Researcher: The target is an antibiotic biosynthesis monooxygenase from Flavobacteriaceae, possibly just one domain of it: MKIIIGKWHVKHECIDDFITLSKQATDISRKEAGNISFTFSEIKTDVNMFLFFEEWKGQQAIDFHVSQDYFKEFMLKSERMLLSKPAITIYDIESQTTL

The starting binder is an antibody Fv: VH: QVQLQQSGPGLVKPSGTLSLTCAVSGASILWFAVYSWVRQSPGRGLEWIGGIYVYGSTYYSPSLKSRVTMSVDQPKNQFSLHLTSVTAADTAVYYCARDLGRYNYWGQGTLVTVSS VL: DIQLTQSPSSLSVSVGDRVTITCRASQAIGNYLAWYQQKPGKAPKLLLYAASNLASGVPSRFSGSGSGTDFTLTISSLQPEDFATYYCQHYYLGYFFGGGTKVEIK

Computed backbone of the complex, before any changes:
Amino acid sequence: MKIIIGKWHVKHECIDDFITLSKQATDISRKEAGNISFTFSEIKTDVNMFLFFEEWKGQQAIDFHVSQDYFKEFMLKSERMLLSKPAITIYDIESQTTL
Amino acid sequence: QVQLQQSGPGLVKPSGTLSLTCAVSGASILWFAVYSWVRQSPGRGLEWIGGIYVYGSTYYSPSLKSRVTMSVDQPKNQFSLHLTSVTAADTAVYYCARDLGRYNYWGQGTLVTVSS
Amino acid sequence: DIQLTQSPSSLSVSVGDRVTITCRASQAIGNYLAWYQQKPGKAPKLLLYAASNLASGVPSRFSGSGSGTDFTLTISSLQPEDFATYYCQHYYLGYFFGGGTKVEIK
């Protein structure tokens, strides 16, 4: 299992458009067979900051996700909405305990 | 403007290694694009060789998987193809490509002849 | 592997004709299908992706339809520059091409 955490810093004037675009990408991503979960959130402790928290079955699932046309369109459209490059990290999960 | 420029020898001896490089200009190598190689034998259709996800896996055509290696050199903004143990059947025009949805760019093509 | 079968393998047509080319996948591939145009001595050029979306700079006389296993490329009124070979290609976690359809002058 792999986890992706993405932190996105959005221009104030683009917030509503970014939320709309991100909700659409979230809905599509959740339908991918390789997706375990996909969450889009606003970070209230940081102004105009958003979080994607994603759980994927493995690297092949992530590669398939990245290959999707809707993902490429999201990256292309969102580029102009950002104050900085998104901080995207992929974690390899060795073990997991749910309380 | 994004351009893909191919380089590498056009003649390879049987049992040798075919090596080609694709230099990207006008844009950096993007982690969310797919960088691939495709070939076309004389009088035949297009054959996908493989594709690279920069921070992911490299995928190879099942028929070539045992003989093919592909790589990305991000500092040089290049990606490469190596095909080992070549025969006359590997004589083809080789293309590199970048797939980014509605934006799709191809190299100029390189005729590689396998001949003794 | 997912096989793509194009029909017909060739067409003889005149300028102004409506052209239809089909592509069938051996397994369902959703809409992960592209169409390419190739002229002699040139690299392939993307026409359509996601079955029906026009690539950048492609004229509106080109259209695509289908999902799952059966796909169609249509040229509504053939122009002189449209004589070429057309390939379908799936990109459902792999990249495989159909056998091609050569569109020739009648």
């Amino acid at each position: 299992m792999k986890i992706i955490i993405g932190k996105w810093h959005v221009k104030h004037e683009c917030i509503d458009d970014f939320i709309t675009l991100s909700k659409q990408a979230t809905d599509i991503s959740r339908k991918e067979a390789g997706n375990i979960s996909f969450t889009f959130s606003e970070i209230k402790t940081d102004v105009n900051m958003f979080l994607f928290f994603e759980e994927w079955k493995g690297q092949q699932a992530i590669d398939f996700h990245v290959s999707q046309d809707y993902f490429k369109e999201f990256m292309l459209k969102s580029e102009r909405m950002l104050l900085s490059k998104p901080a995207i990290t992929i974690y390899d999960i060795e073990s997991q305990t749910t309380l | 403007q994004v351009q893909l420029q191919q380089s590498g020898p056009g003649l390879v001896k049987p049992s040798g290694t075919l090596s080609l490089t694709c230099a990207v200009s006008g844009a950096s190598i993007l982690w969310f694009a797919v960088y691939s190689w495709v070939r076309q034998s004389p009088g035949r259709g297009l054959e996908w060789i493989g594709g690279i996800y920069v921070y992911g896996s490299t995928y190879y055509s099942p028929s070539l998987k045992s003989r093919v290696t592909m790589s990305v050199d991000q500092p040089k903004n290049q990606f490469s193809l190596h095909l080992t143990s070549v025969t006359a059947a590997d004589t083809a025009v080789y293309y590199c490509a970048r797939d980014l949805g509605r934006y799709n760019y191809w190299g100029q093509g390189t005729l590689v002849t396998v001949s003794s | 592997d997912i096989q793509l079968t194009q029909s017909p393998s060739s067409l003889s047509v005149s300028v102004g004709d409506r052209v239809t080319i089909t592509c069938r996948a051996s397994q369902a591939i959703g809409n992960y299908l592209a169409w390419y145009q190739q002229k002699p001595g040139k690299a392939p050029k993307l026409l359509l992706y996601a079955a029906s979306n026009l690539a950048s700079g492609v004229p509106s006389r080109f259209s695509g339809s289908g999902s799952g296993t059966d796909f169609t490329l249509t040229i509504s009124s053939l122009q002189p520059e449209d004589f070429a070979t057309y390939y379908c290609q799936h990109y459902y976690l792999g990249y495989f091409f159909g056998g091609g359809t050569k569109v020739e002058i009648k």

Where does it sit?

Modeller: On a mostly helical patch running from target Q59 to L76, plus I88 on a strand. Heavy-chain W31 and F32 cover the hydrophobic side around target M75, heavy-chain CDR-H2 surrounds target D63, CDR-H3 reaches target K72, E73 and L76, and the light chain meets target F64, Q68 and D69. Numbering is sequential along each chain, not by an antibody scheme. Every structure and outcome here is a prediction, with no measured affinity behind it.

Researcher: What happens with heavy-chain S57→Y, in CDR-H2?

Modeller: The candidate ranks far lower, and the parent sequence stays. The serine hydrogen-bonds to target D63 through both side chain and backbone. With tyrosine, the complex cannot be placed reliably, so there are no new contacts to interpret. Possibly the ring is too bulky for a spot where a small hydroxyl reaches the carboxylate.

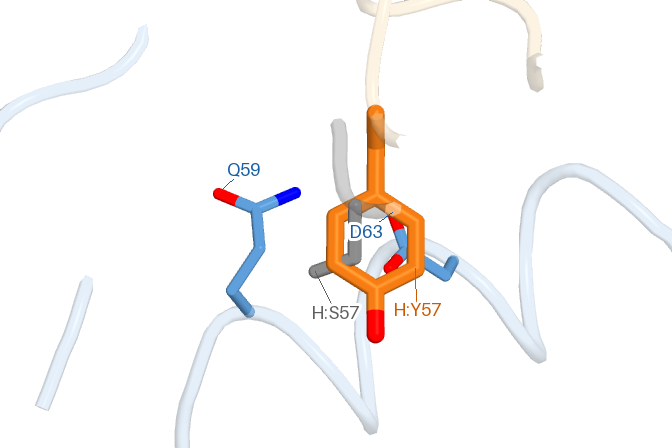
Heavy-chain S57→Y is laid onto the earlier pose near target Q59 and D63, with the old side chain gray, the new one orange and target residues blue. Throughout, dashed lines are the polar contacts of just the one model drawn; the text counts only contacts that most of the models share.

Researcher: And light-chain Y49→N, in the framework?

Modeller: It is predicted to be tolerated, ranking about level, and is not kept. The tyrosine only grazes target D69 and E73, while asparagine hydrogen-bonds to D69. An exposed hydrogen bond may gain little because water already satisfies both partners.

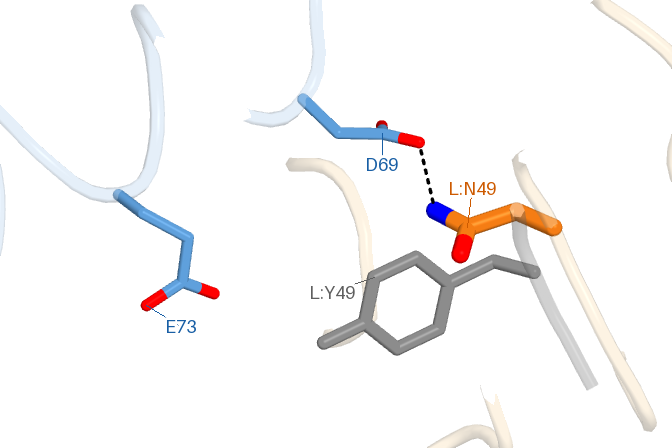
Light-chain Y49→N is shown with target D69 and E73.

Researcher: What about heavy-chain G101→L, in CDR-H3?

Modeller: Predicted affinity increases, and this becomes the parent sequence. Glycine hardly reaches target D69 and K72, whereas leucine lies against both and against E73. Charged side chains have nonpolar stems, and covering them plausibly helps. Heavy-chain Y53 also gains a hydrogen bond to the target D63 backbone. The gain comes despite losing the heavy-chain D99 salt bridge to target K72, the heavy-chain S57 backbone bond and the heavy-chain Y53 contact with target S67.

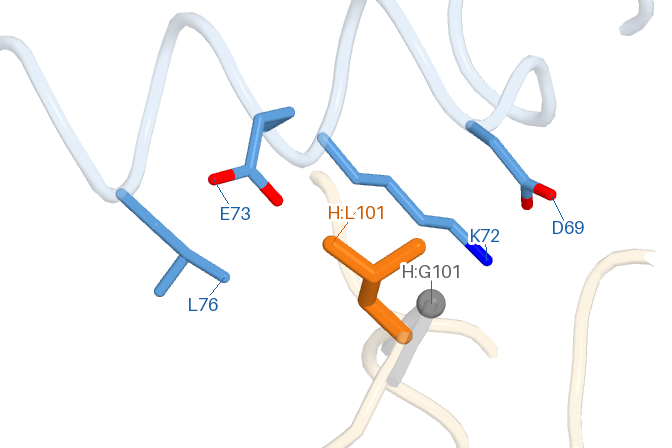
Heavy-chain G101→L is shown with target D69, K72, E73 and L76.

Researcher: How does heavy-chain Y53→S fare, in CDR-H2?

Modeller: It scores far below the parent sequence and is dropped. The tyrosine rests against target D63 and V66 and bonds to the D63 backbone, while serine makes no lasting contact. It keeps a hydroxyl but is presumably too short to fill the space. Elsewhere, heavy-chain R102 gains a salt bridge to target D69 but comes near the like charge of K72.

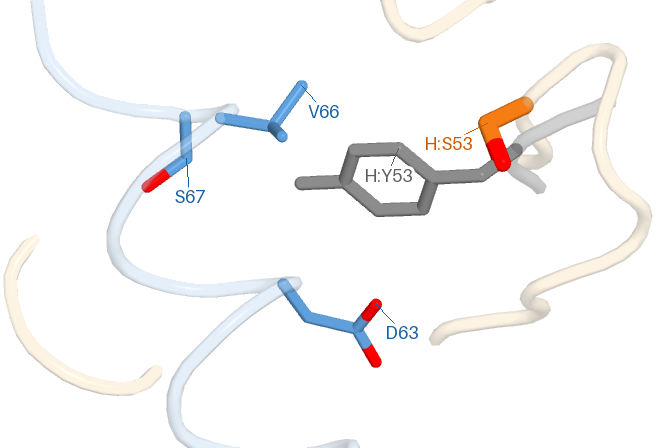
Heavy-chain Y53→S is shown with target D63, V66 and S67.

Researcher: Suppose heavy-chain R102→S is combined with light-chain Y92→L.

Modeller: The ranking is essentially unchanged, so neither is kept. In this parent sequence, the CDR-H3 arginine only brushes target E73 and L76, and serine loses even that. In CDR-L3, leucine keeps the tyrosine's contact with target F64 and adds S67. The heavy-chain D99 salt bridge returns and light-chain Y32 engages target D69, while heavy-chain Y53 loses its hydrogen bond. The changes may each be neutral, or they may cancel.

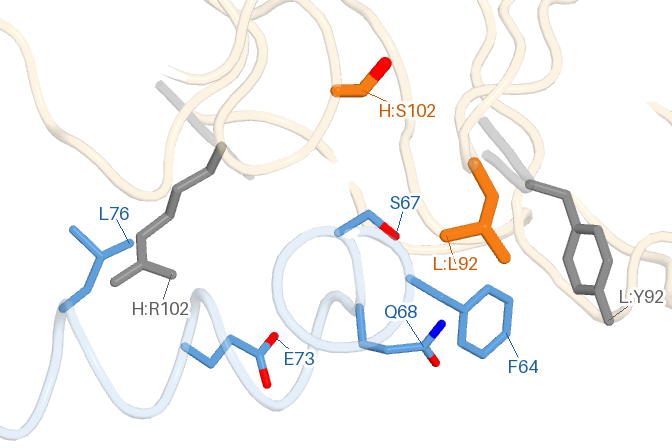
Light-chain Y92→L and heavy-chain R102→S are shown with target F64, S67, Q68, E73 and L76.

Researcher: What about heavy-chain Y53→F with light-chain G30→R?

Modeller: That candidate ranks higher, and both changes carry forward. Phenylalanine gives up the bond to the target D63 backbone but still covers D63 and V66. In CDR-L1, arginine just reaches target Q68, where glycine had no stable contact. Neither change can take the credit alone, but together with the serine result, this suggests the ring at heavy-chain 53 matters more than the hydroxyl.

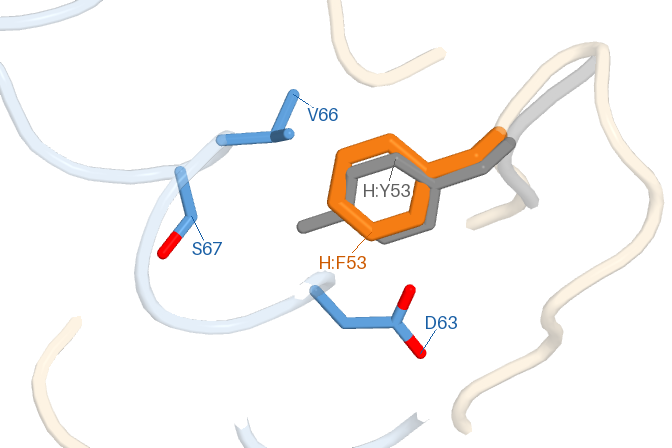
Heavy-chain Y53→F is shown with target D63, V66 and S67.

Researcher: And light-chain G94→K, in CDR-L3?

Modeller: It is predicted to be advantageous and joins the parent sequence. Neither residue holds a contact with the target, so any effect is probably indirect, perhaps through loop shape. Light-chain L93 now touches target D63 and light-chain Y49 settles against target D69, while light-chain Y32 loses its packing with target Q68 and light-chain Y91 lets go of D69. Those trades don't clearly explain the gain.

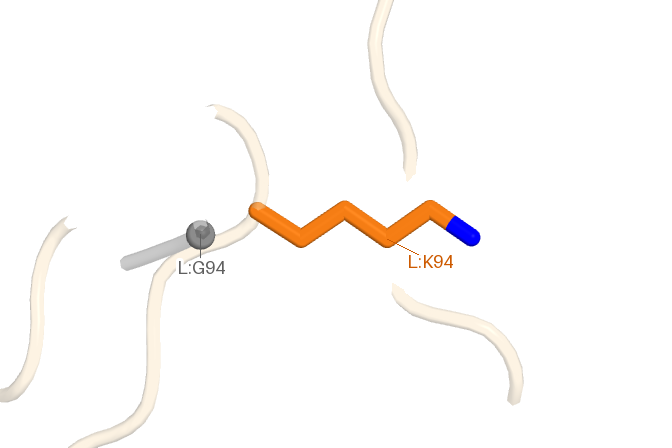
Light-chain G94→K is shown, with no target residue near enough to draw.

Researcher: What does heavy-chain F32→H do, in CDR-H1?

Modeller: Predicted affinity decreases, so phenylalanine stays. It nestles against target F71, M75 and L76, and histidine keeps only F71 and M75. Heavy-chain L100 also loses target L76, although light-chain Y91 regains its bond to target D69. A smaller, more polar ring seems a poorer match for this hydrophobic surface.

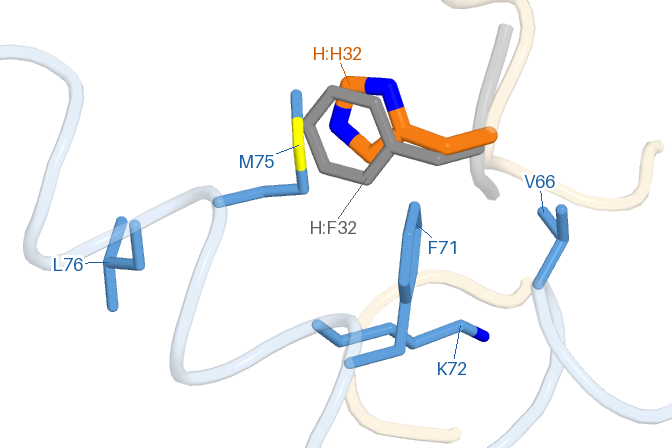
Heavy-chain F32→H is shown with target V66, F71, K72, M75 and L76.

Researcher: And heavy-chain Y55→Q, in CDR-H2?

Modeller: This scores below the parent sequence and is set aside. The tyrosine hydrogen-bonds to target D63 and lies against it, whereas glutamine only skims target Q59. Heavy-chain W31 and F53 both lose target V66, though F53 picks up S67 and the heavy-chain S57 backbone bond returns. Glutamine can donate hydrogen bonds, but it apparently lacks the reach and rigid shape needed here.

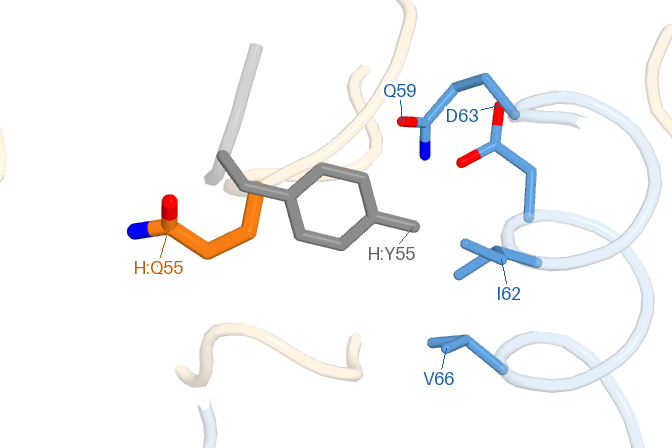
Heavy-chain Y55→Q is shown with target Q59, I62, D63 and V66.

Researcher: What about heavy-chain I29→L, in CDR-H1?

Modeller: Its predicted affinity is higher, making it the new parent sequence. Neither side chain has a persistent target contact, so the contacts offer no explanation. Leucine might support the loop carrying heavy-chain W31 and F32 differently, but that is conjecture.

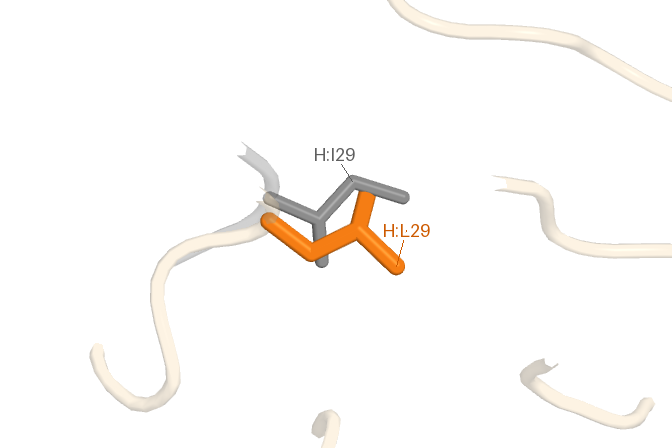
Heavy-chain I29→L is shown, with no target residue close enough to appear.

Researcher: And light-chain L93→I, in CDR-L3?

Modeller: It ranks about the same, and leucine remains. Isoleucine keeps target F64 but loses D63, while light-chain Y49 and Y91 gain hydrogen bonds to target E73 and D69, respectively. Either aliphatic shape seems adequate beside the F64 ring.

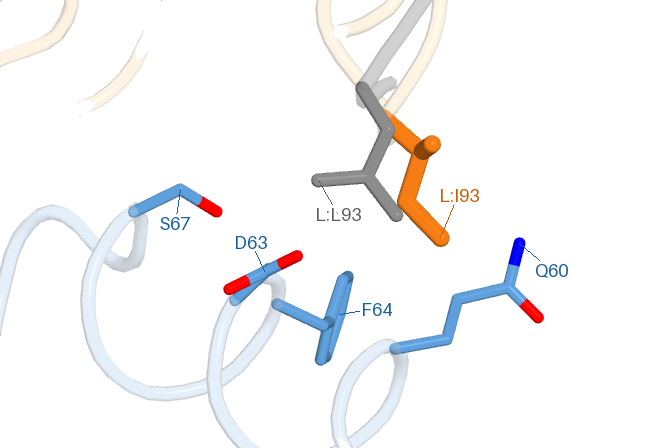
Light-chain L93→I is shown with target Q60, D63, F64 and S67.

Researcher: How about heavy-chain Y55→I?

Modeller: It is predicted to be severely damaging and is discarded. Isoleucine cannot replace the tyrosine's hydrogen bond to target D63, and it only grazes target Q59 and I90. Heavy-chain F53 gains target S67, and the heavy-chain S57 backbone and light-chain Y91 regain their bonds, without making up the loss. Since glutamine also loses D63, the position seems to need a donor held at the right distance.

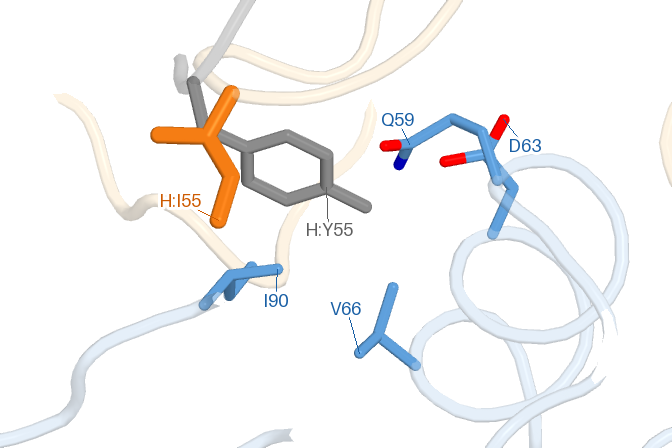
Heavy-chain Y55→I is shown with target Q59, D63, V66 and I90.

Researcher: What happens with heavy-chain W31→F and light-chain Y32→I together?

Modeller: The pair scores level with the parent sequence, and neither is adopted. Phenylalanine retains the tryptophan's contacts with target F71, M75 and I88 but loses V66, which heavy-chain Y55 now touches. In CDR-L1, isoleucine drops the tyrosine's faint contacts with target F64 and Q68. A smaller aromatic appears able to cover most of the hydrophobic patch, at least in this pairing.

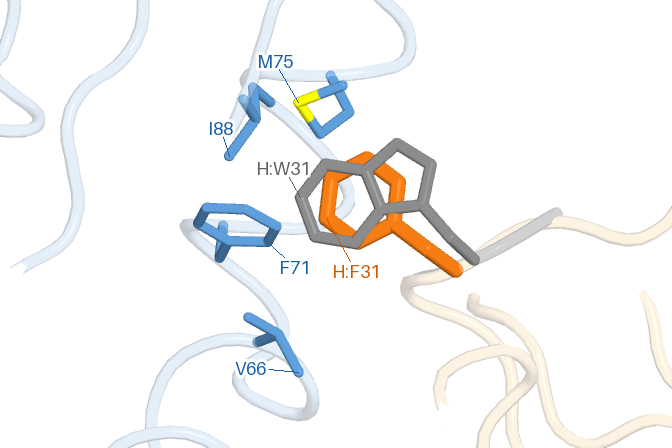
Heavy-chain W31→F is shown with target V66, F71, M75 and I88.

Researcher: And light-chain Y49→V with light-chain Y92→P?

Modeller: The candidate scores above the parent sequence and replaces it. Valine gives up a marginal contact with target D69, while proline keeps target F64 and adds S67. Proline might also stiffen CDR-L3. Leucine reaches the same residues in its earlier pairing without a gain, so the S67 contact is not a sufficient explanation, and the valine may contribute.

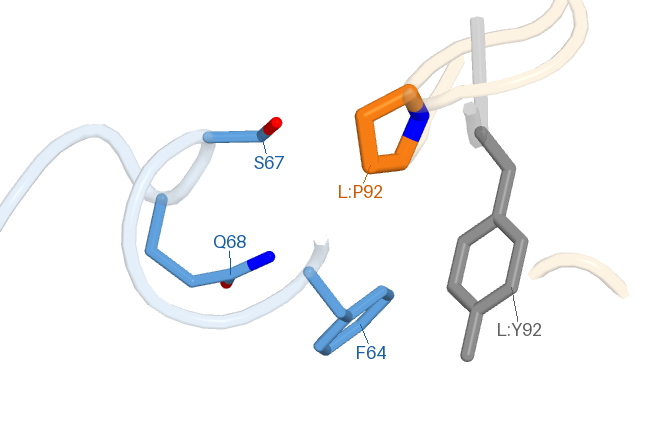
Light-chain Y92→P is shown with target F64, S67 and Q68.

Researcher: What about heavy-chain Y55→D with heavy-chain Y59→F?

Modeller: Predicted affinity is far lower, and both tyrosines stay. Each hydrogen-bonds to target D63. The new aspartate makes no stable contact and may be repelled by that carboxylate, while phenylalanine still leans on D63 but has no hydroxyl to offer. Heavy-chain S57 loses its bond to D63 too, and heavy-chain F32 shifts from target L76 to K72. The collapse of this hydrogen-bond network is the likely cause, though the two changes' shares are unknown.

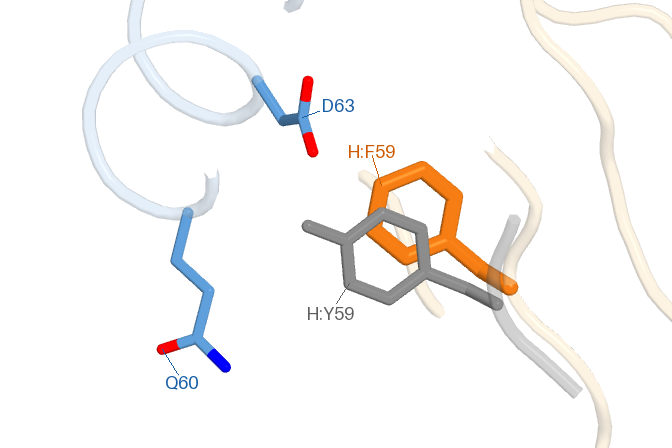
Heavy-chain Y59→F is shown with target Q60 and D63.

Researcher: And heavy-chain F53→H with light-chain L93→Y?

Modeller: It ranks far below the parent sequence, so neither change carries forward. Histidine keeps target V66 but loses D63. Tyrosine stays against target F64 and bonds to its backbone, but also loses D63. Heavy-chain L101 gains target K72, while heavy-chain Y59 loses its bond to D63, heavy-chain D99 its backbone bond to K72, and heavy-chain F32 its contact with L76. Disruption around target D63 is again plausible, and either change could be responsible.

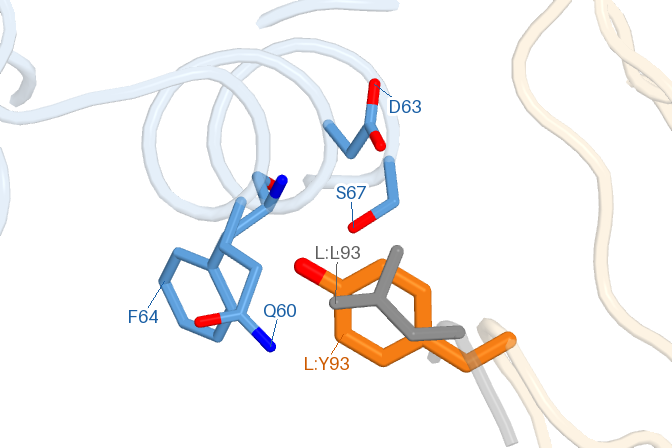
Light-chain L93→Y is shown with target Q60, D63, F64 and S67.

Researcher: Which design comes out best overall?

Modeller: The one with heavy-chain I29→L, Y53→F and G101→L and light-chain G30→R, Y49→V, Y92→P and G94→K. It ranks far higher than the start, and its interface is predicted with confidence: VH: QVQLQQSGPGLVKPSGTLSLTCAVSGASLLWFAVYSWVRQSPGRGLEWIGGIFVYGSTYYSPSLKSRVTMSVDQPKNQFSLHLTSVTAADTAVYYCARDLLRYNYWGQGTLVTVSS VL: DIQLTQSPSSLSVSVGDRVTITCRASQAIRNYLAWYQQKPGKAPKLLLVAASNLASGVPSRFSGSGSGTDFTLTISSLQPEDFATYYCQHYPLKYFFGGGTKVEIK

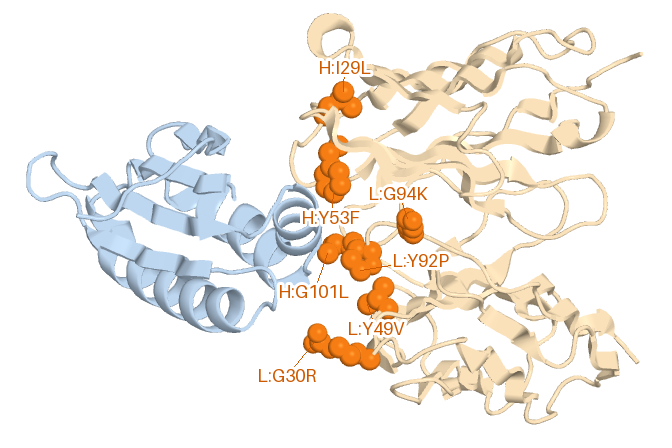
The whole final complex is shown with the target pale blue, the binder pale orange and the side chains that differ from the start as orange spheres.

Researcher: What does this target want from a binder?

Modeller: The predictions favor hydroxyl donors around target D63, from tyrosines at heavy-chain 55 and 59 and a small serine at 57, with a phenyl ring at heavy-chain 53 covering D63 and V66. They favor hydrophobic aromatics at heavy-chain 31 and 32 over target F71, M75, L76 and I88, and compact nonpolar residues at light-chain 92 and 93 beside target F64.

In the final model, heavy-chain D99 and L100 hold target K72, and heavy-chain R102 pairs with target D69. Leucine is favored over glycine at heavy-chain 101, although it is not among the final model's main contacts. Loop positions without target contact, such as heavy-chain 29 and light-chain 94, can also raise predicted affinity.

The predictions argue against removing the donors around target D63, putting a bulky ring at heavy-chain 57, shrinking heavy-chain 53 to serine, or placing a polar ring at heavy-chain 32. Extra hydrogen bonds to target D69 or E73 bring no clear predicted benefit.